# Substitutions in a minibinder against a lipoyl-binding domain-containing protein

The target is a lipoyl-binding domain-containing protein from Chloroflexota.

Target sequence: MRGKQYQITVEDEREKRLRAAAGGGVAEGGEFNLKAPMPGLVVAIPVSEGQEIKKGQVLIILESMKMQNELKSPKDGIAERIRVKAGESVEQKQALLSVK

Starting minibinder: GRREQREYERGARDLRRTFDRVADRIDREARRTVEKMVDHVEDYFGDPDVSIEQKEQFLDKMRRFLRRDIRDRRAADEIIRAIERLFELARRLQ

All structures and binding outcomes here are predictions from modeled interfaces, not measurements.

## M37Q and H40F

Together, M37Q and H40F are expected to reduce affinity greatly. In the starting binder's helix 2, Met37 lies against target Met67, while His40 contacts target Met38, Pro39 and Gln92 and hydrogen-bonds through its backbone to Gln92. The mutant has no reliable binding pose, and the two effects cannot be separated here.

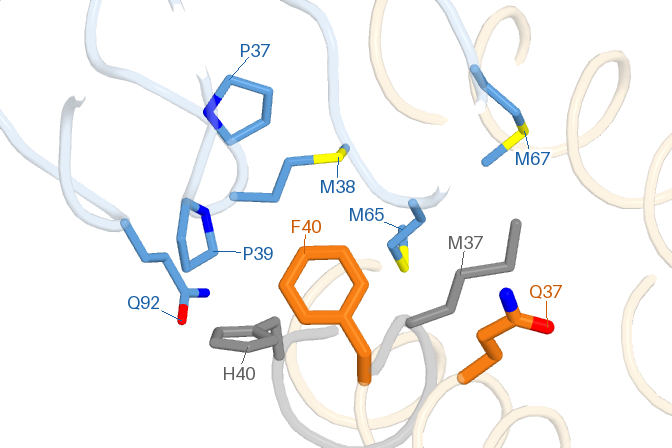
M37Q and H40F, with old side chains in gray, new ones in orange and target residues, including Met38, Met67 and Gln92, in blue. Dashes in these pictures mark polar contacts in a single prediction; the description keeps to bonds found in a majority of the models.

## H40F

With H40F alone, predicted binding is reduced, again without a dependable pose. The site beside target Pro39 and Gln92 may suit a small polar ring better than a phenyl group. The milder penalty suggests that M37Q adds a cost in the double mutant.

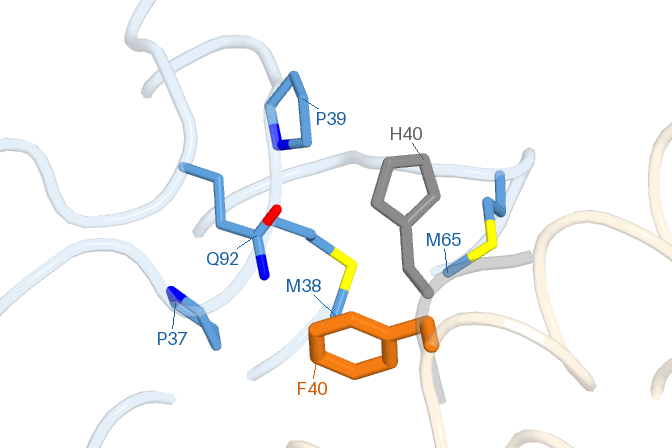
H40F beside target Met38, Pro39 and Gln92.

## S51R

The S51R mutant is predicted to bind far worse. Binder Ser51, in the loop between helices 2 and 3, only grazes target Phe32. Arginine's bulk or positive charge may be unwelcome, but the mutant cannot be placed confidently enough to tell.

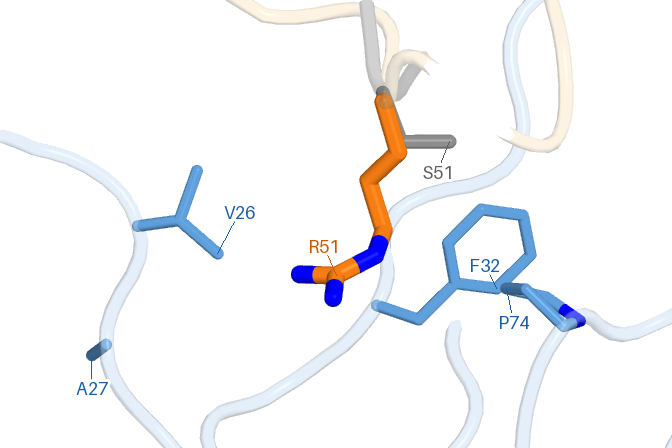
S51R laid onto the earlier pose, near target Val26, Phe32 and Pro74.

## Y44V

Y44V is expected to reduce affinity. Binder Tyr44, in helix 2, covers target Ala36 and Pro37 and hydrogen-bonds to the backbone of target Lys35. Valine is probably too short to replace that packing, although its pose is uncertain.

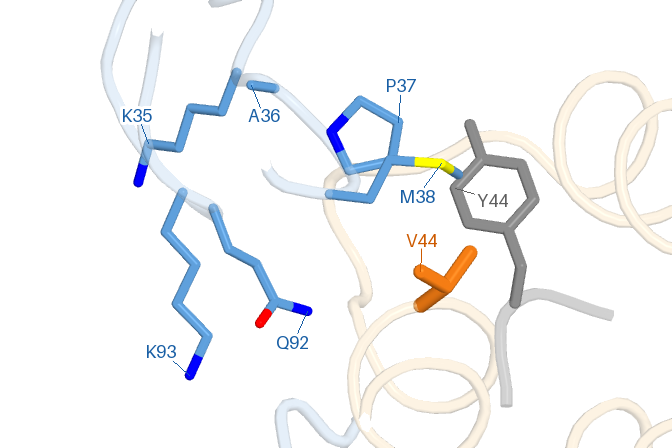
Y44V beside target Lys35, Ala36 and Pro37.

## Q54F

Predicted binding is reduced by Q54F. Binder Gln54, in helix 3, rests on target Phe32 and Leu34 and hydrogen-bonds to the backbone of target Lys35. No reliable complex emerges, possibly because a phenyl ring cannot supply that bond to the strand.

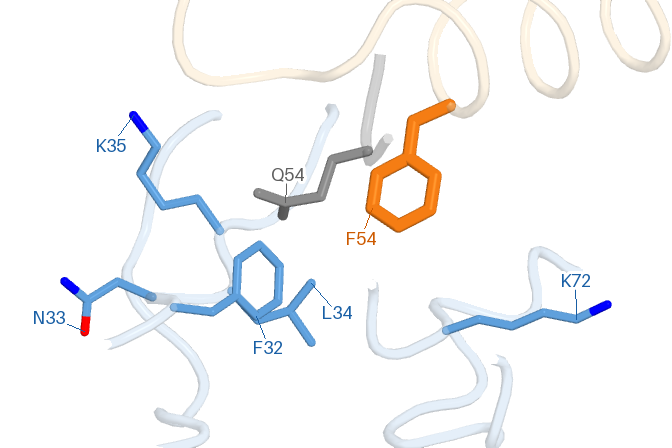
Q54F beside target Phe32, Leu34 and Lys35.

## Y44H and E53D

Combining Y44H with E53D strongly reduces predicted binding. Both shrink a contacting side chain: binder Tyr44 meets target Ala36 and Pro37, and binder Glu53, in helix 3, meets target Pro74. Lost reach is plausible, but the pose is unresolved and neither substitution is isolated.

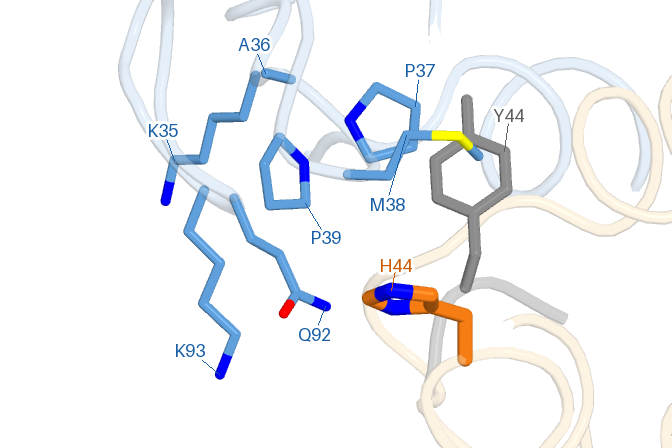
Y44H near target Lys35, Ala36 and Pro37.

## Y44F and K61N

The pair Y44F and K61N is expected to enhance affinity greatly, and both are carried forward. Binder Phe44 gives up the hydroxyl's hydrogen bond, keeps target Ala36 and Pro37, and adds target Lys93. In helix 3, Asn61 retains target Asn69, leaves target Met67 and bonds to the target backbone at Glu70 instead of Gln68.

Binder Phe58 and Met62 now reach target Met67. The shorter asparagine may let helix 3 settle closer, though the gain cannot be assigned to either substitution alone.

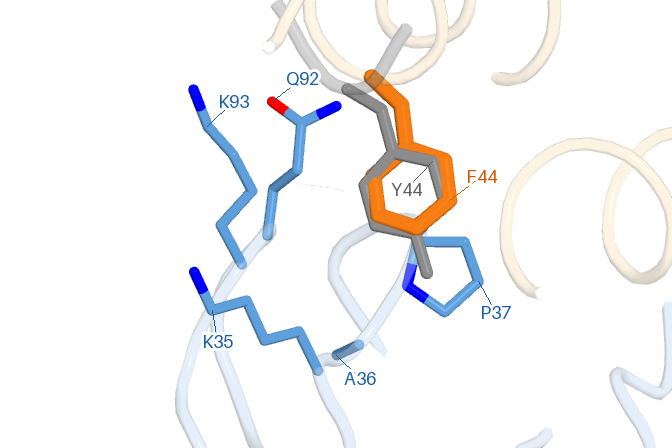
Y44F beside target Ala36, Pro37 and Lys93.

## F58N

F58N is predicted to bind worse than the best design so far. Binder Phe58, in helix 3, spans target Pro37, Met38 and Met67, whereas asparagine reaches only Pro37. Binder Phe44 also loses target Lys93, and binder Met62 loses target Met67. A small polar amide probably covers this nonpolar patch poorly.

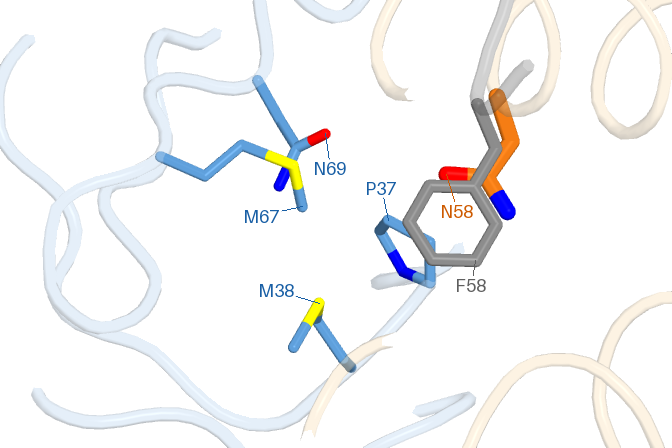
F58N facing target Pro37, Met38 and Met67.

## D47N

With D47N, predicted binding is sharply reduced. The binder's loop residue Asp47 forms a salt bridge with target Lys93, while neutral asparagine holds no stable contact. The binder shifts, and its Arg32, Thr33 and Lys36 lose interactions with target Met65. Since aspartate and asparagine are similar in size, the charge likely anchors this loop.

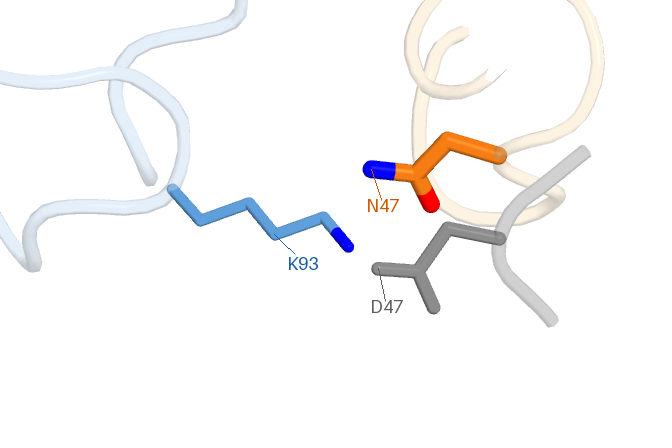
D47N beside target Lys93.

## S51E

S51E improves predicted binding and is retained. Binder Glu51 lies against target Phe32, which serine hardly reaches, and binder Gln54 gains a hydrogen bond to the backbone of target Asn33. Length alone is an unlikely explanation, since arginine fares badly in the starting design. Charge or shape may matter, although no new salt bridge appears.

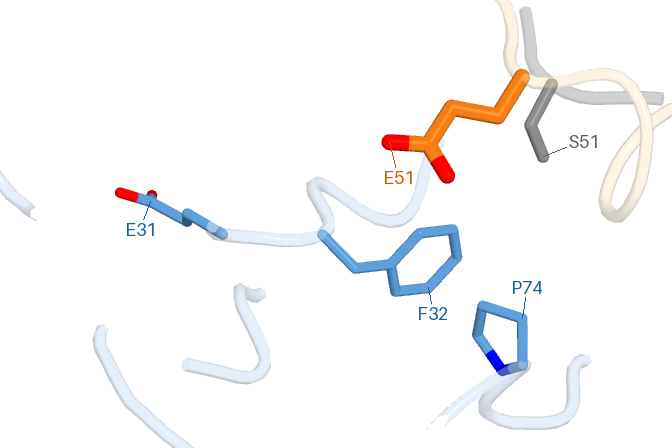
S51E near target Glu31, Phe32 and Pro74.

## M62L

M62L is expected to reduce affinity substantially. Either side chain reaches target Met67 from helix 3, but the pose moves. Binder Arg32 loses target Met65, and binder Lys36 loses target Met38 and a hydrogen bond to the target Pro39 backbone, while binder Asn61 gains a bond to target Asn69. Branched leucine may fit less readily than flexible methionine.

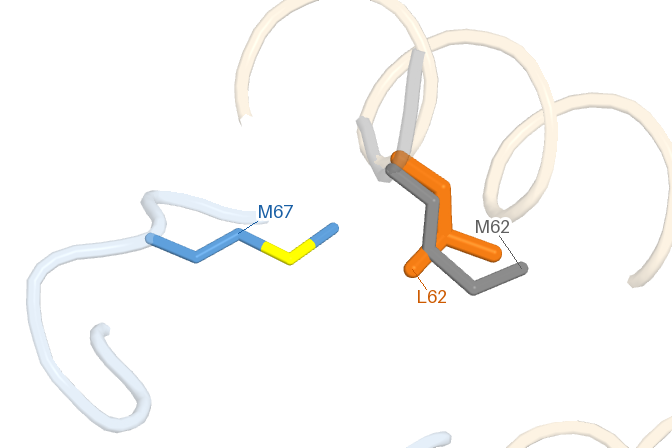
M62L at target Met67, with the old binder laid onto the new pose.

## T33I

Predicted binding is essentially unchanged by T33I, which is not kept. Binder Thr33, in helix 2, touches target Met65 and hydrogen-bonds to its backbone. Isoleucine loses the bond but contacts both target Met65 and Lys66, so added packing may compensate.

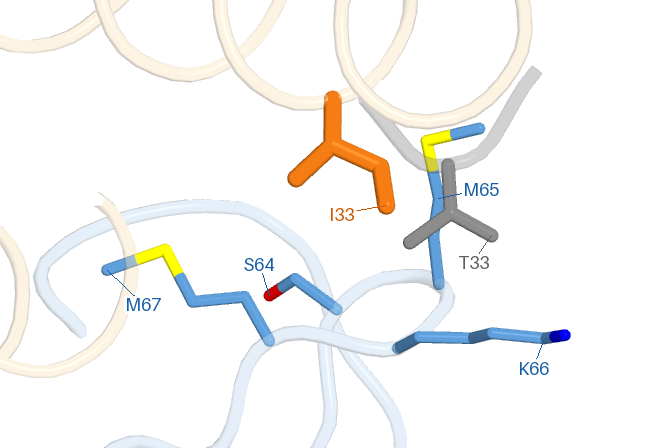
T33I beside target Met65 and Lys66.

## T33L

The T33L mutant is predicted to bind worse. Leucine also touches target Met65 without the hydrogen bond, but lacks isoleucine's contact with target Lys66. Binder Arg32 loses target Met65, and binder Lys36 loses its bond to target Pro39. The site may prefer the β-branched shape shared by threonine and isoleucine.

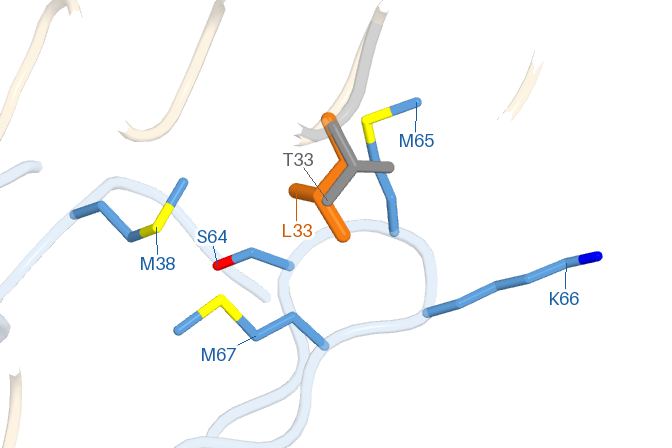
T33L near target Met65 and Lys66, with the old binder laid onto the new pose.

## D43P and F58Y

D43P with F58Y reduces predicted binding. Binder Asp43 only brushes target Gln92 and Lys93, whereas proline rests on Gln92. Binder Tyr58 keeps target Pro37 and Met38 but trades Met67 for Met65 and Asn69. The pose shifts, adding a salt bridge from binder Asp49 to target Lys35 but costing binder Arg32 and Lys36 contacts. Proline may distort helix 2, or the hydroxyl may disturb the nonpolar patch.

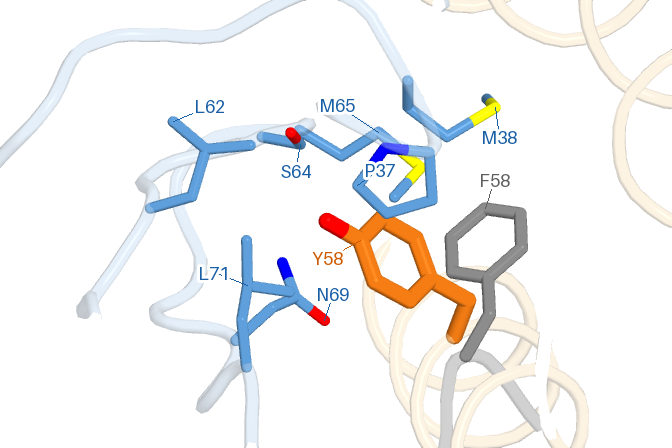
F58Y among target Pro37, Met38, Met65 and Asn69.

## F44Q and F58Y

The mutant carrying F44Q and F58Y is predicted to bind much worse. Both binder phenylalanines contact target Pro37, and both replacements are more polar. This could undermine the hydrophobic center, but there is no trustworthy pose to confirm it.

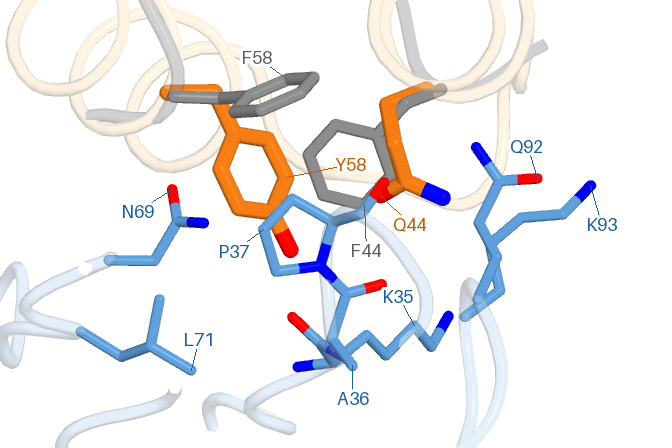
F44Q and F58Y laid onto the earlier pose, near target Pro37, Asn69 and Lys93.

## R32F and D43H

Predicted binding is greatly reduced by R32F plus D43H, both in helix 2. Binder Phe32 still meets target Met65, and binder His43 remains marginal to target Gln92 and Lys93. Binder Lys36 loses target Met38 and Pro39, while binder His40 and Asn61 gain hydrogen bonds. Contacts at the substituted sites do not explain the penalty.

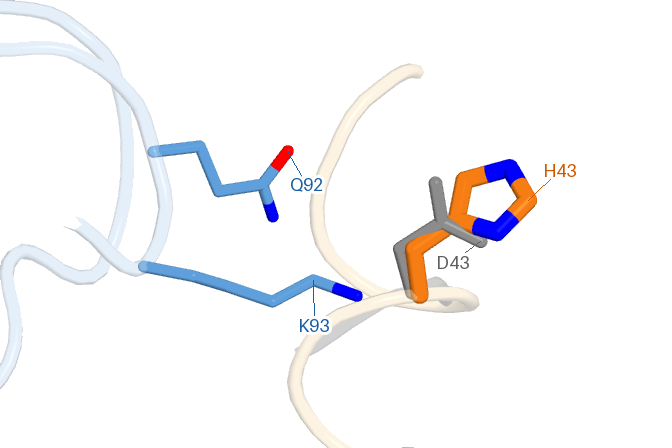
D43H near target Gln92 and Lys93.

## Q57N

Q57N is expected to enhance affinity and joins the best design so far. Binder Gln57, in helix 3, contacts target Lys72 and hydrogen-bonds to its backbone. Asparagine preserves both interactions and adds a bond to the backbone of target Glu70. The shorter amide appears to match this strand better, even though binder Phe58 loses target Met67.

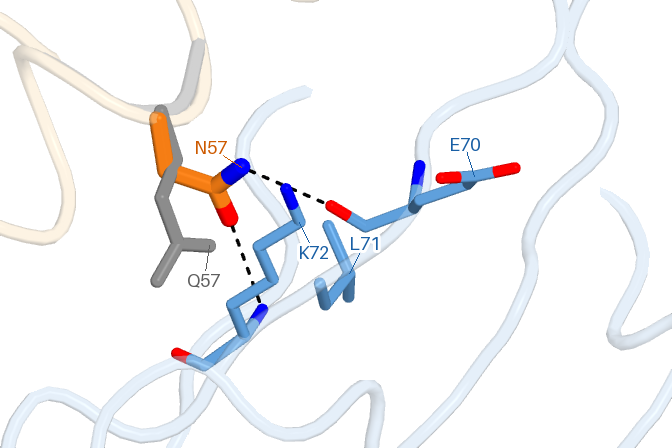
Q57N along target Glu70, Leu71 and Lys72, with the old binder laid onto the new pose.

## H40F and F65Y

With H40F and F65Y, the binder is predicted to bind far worse. Its Phe40 keeps target Met38 but exchanges Pro39 and Gln92 for Met65, while its Tyr65, in helix 3, still meets target Met67. In the shifted pose, binder Arg32, Thr33 and Phe44 lose interactions, although binder Phe58 and Asn61 gain some. The earlier single mutant implicates H40F, but the share of F65Y is unknown.

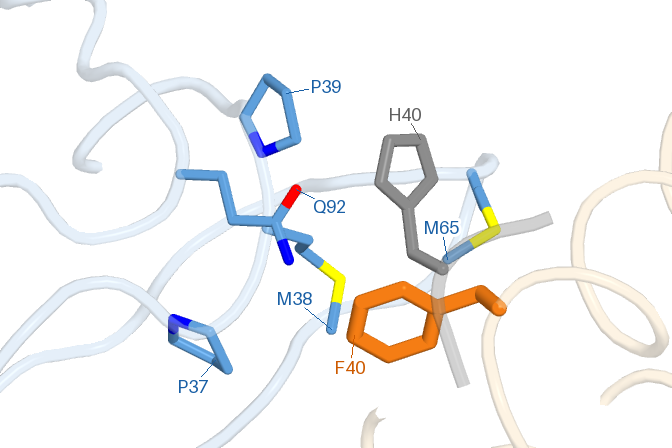
H40F among target Met38, Pro39, Met65 and Gln92.

## K36R

K36R leaves predicted binding about the same and is not adopted. Both long, cationic side chains reach from helix 2 to target Met38 and Met65, which may explain the tolerance. The pose shifts, and binder Glu29 loses its salt bridge to target Lys66 without evident net cost.

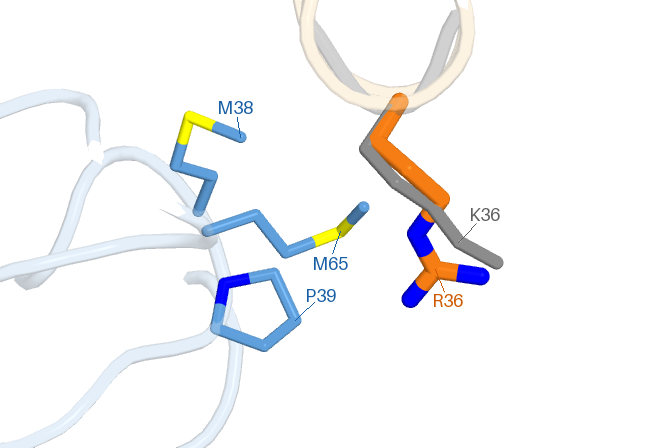
K36R beside target Met38, Pro39 and Met65.

## Y44F, S51E, Q57N and K61N together

The overall best design carries these four substitutions. Its interface is modeled with confidence, and it is predicted to bind far better than the starting minibinder.

Final sequence: GRREQREYERGARDLRRTFDRVADRIDREARRTVEKMVDHVEDFFGDPDVEIEQKENFLDNMRRFLRRDIRDRRAADEIIRAIERLFELARRLQ

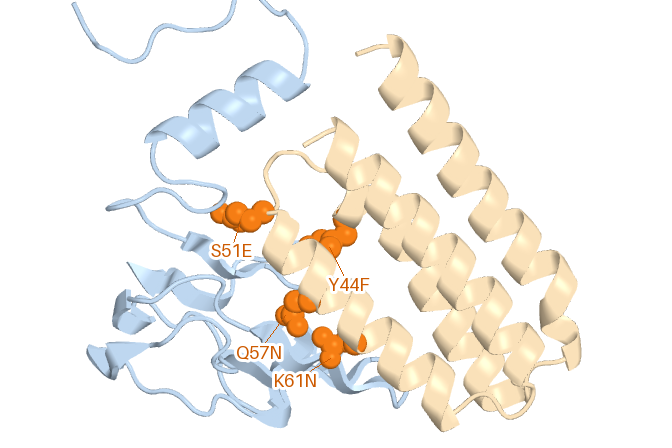
The final complex, with the target in pale blue, the binder in pale orange and side chains that differ from the start as orange spheres.

The predictions favor nonpolar coverage of target Pro37, Met38 and Met67, supplied by binder Met37, Phe44, Phe58, Met62 and Phe65. Alongside, they favor amides that hydrogen-bond to the backbone of the target's strands: binder Gln54 to target Lys35, and the shorter binder Asn57 and Asn61 to target Glu70, with Asn57 also reaching Lys72. The binder loop does best with Asp47 opposite target Lys93 and Glu51 against target Phe32. Helix 2 prefers histidine at position 40 and tolerates threonine or isoleucine at 33 and lysine or arginine at 36.

The predictions disfavor shrinking the rings at binder positions 44 and 58, neutralizing Asp47, and introducing phenylalanine at 40 or 54, arginine at 51, or leucine at 33 or 62.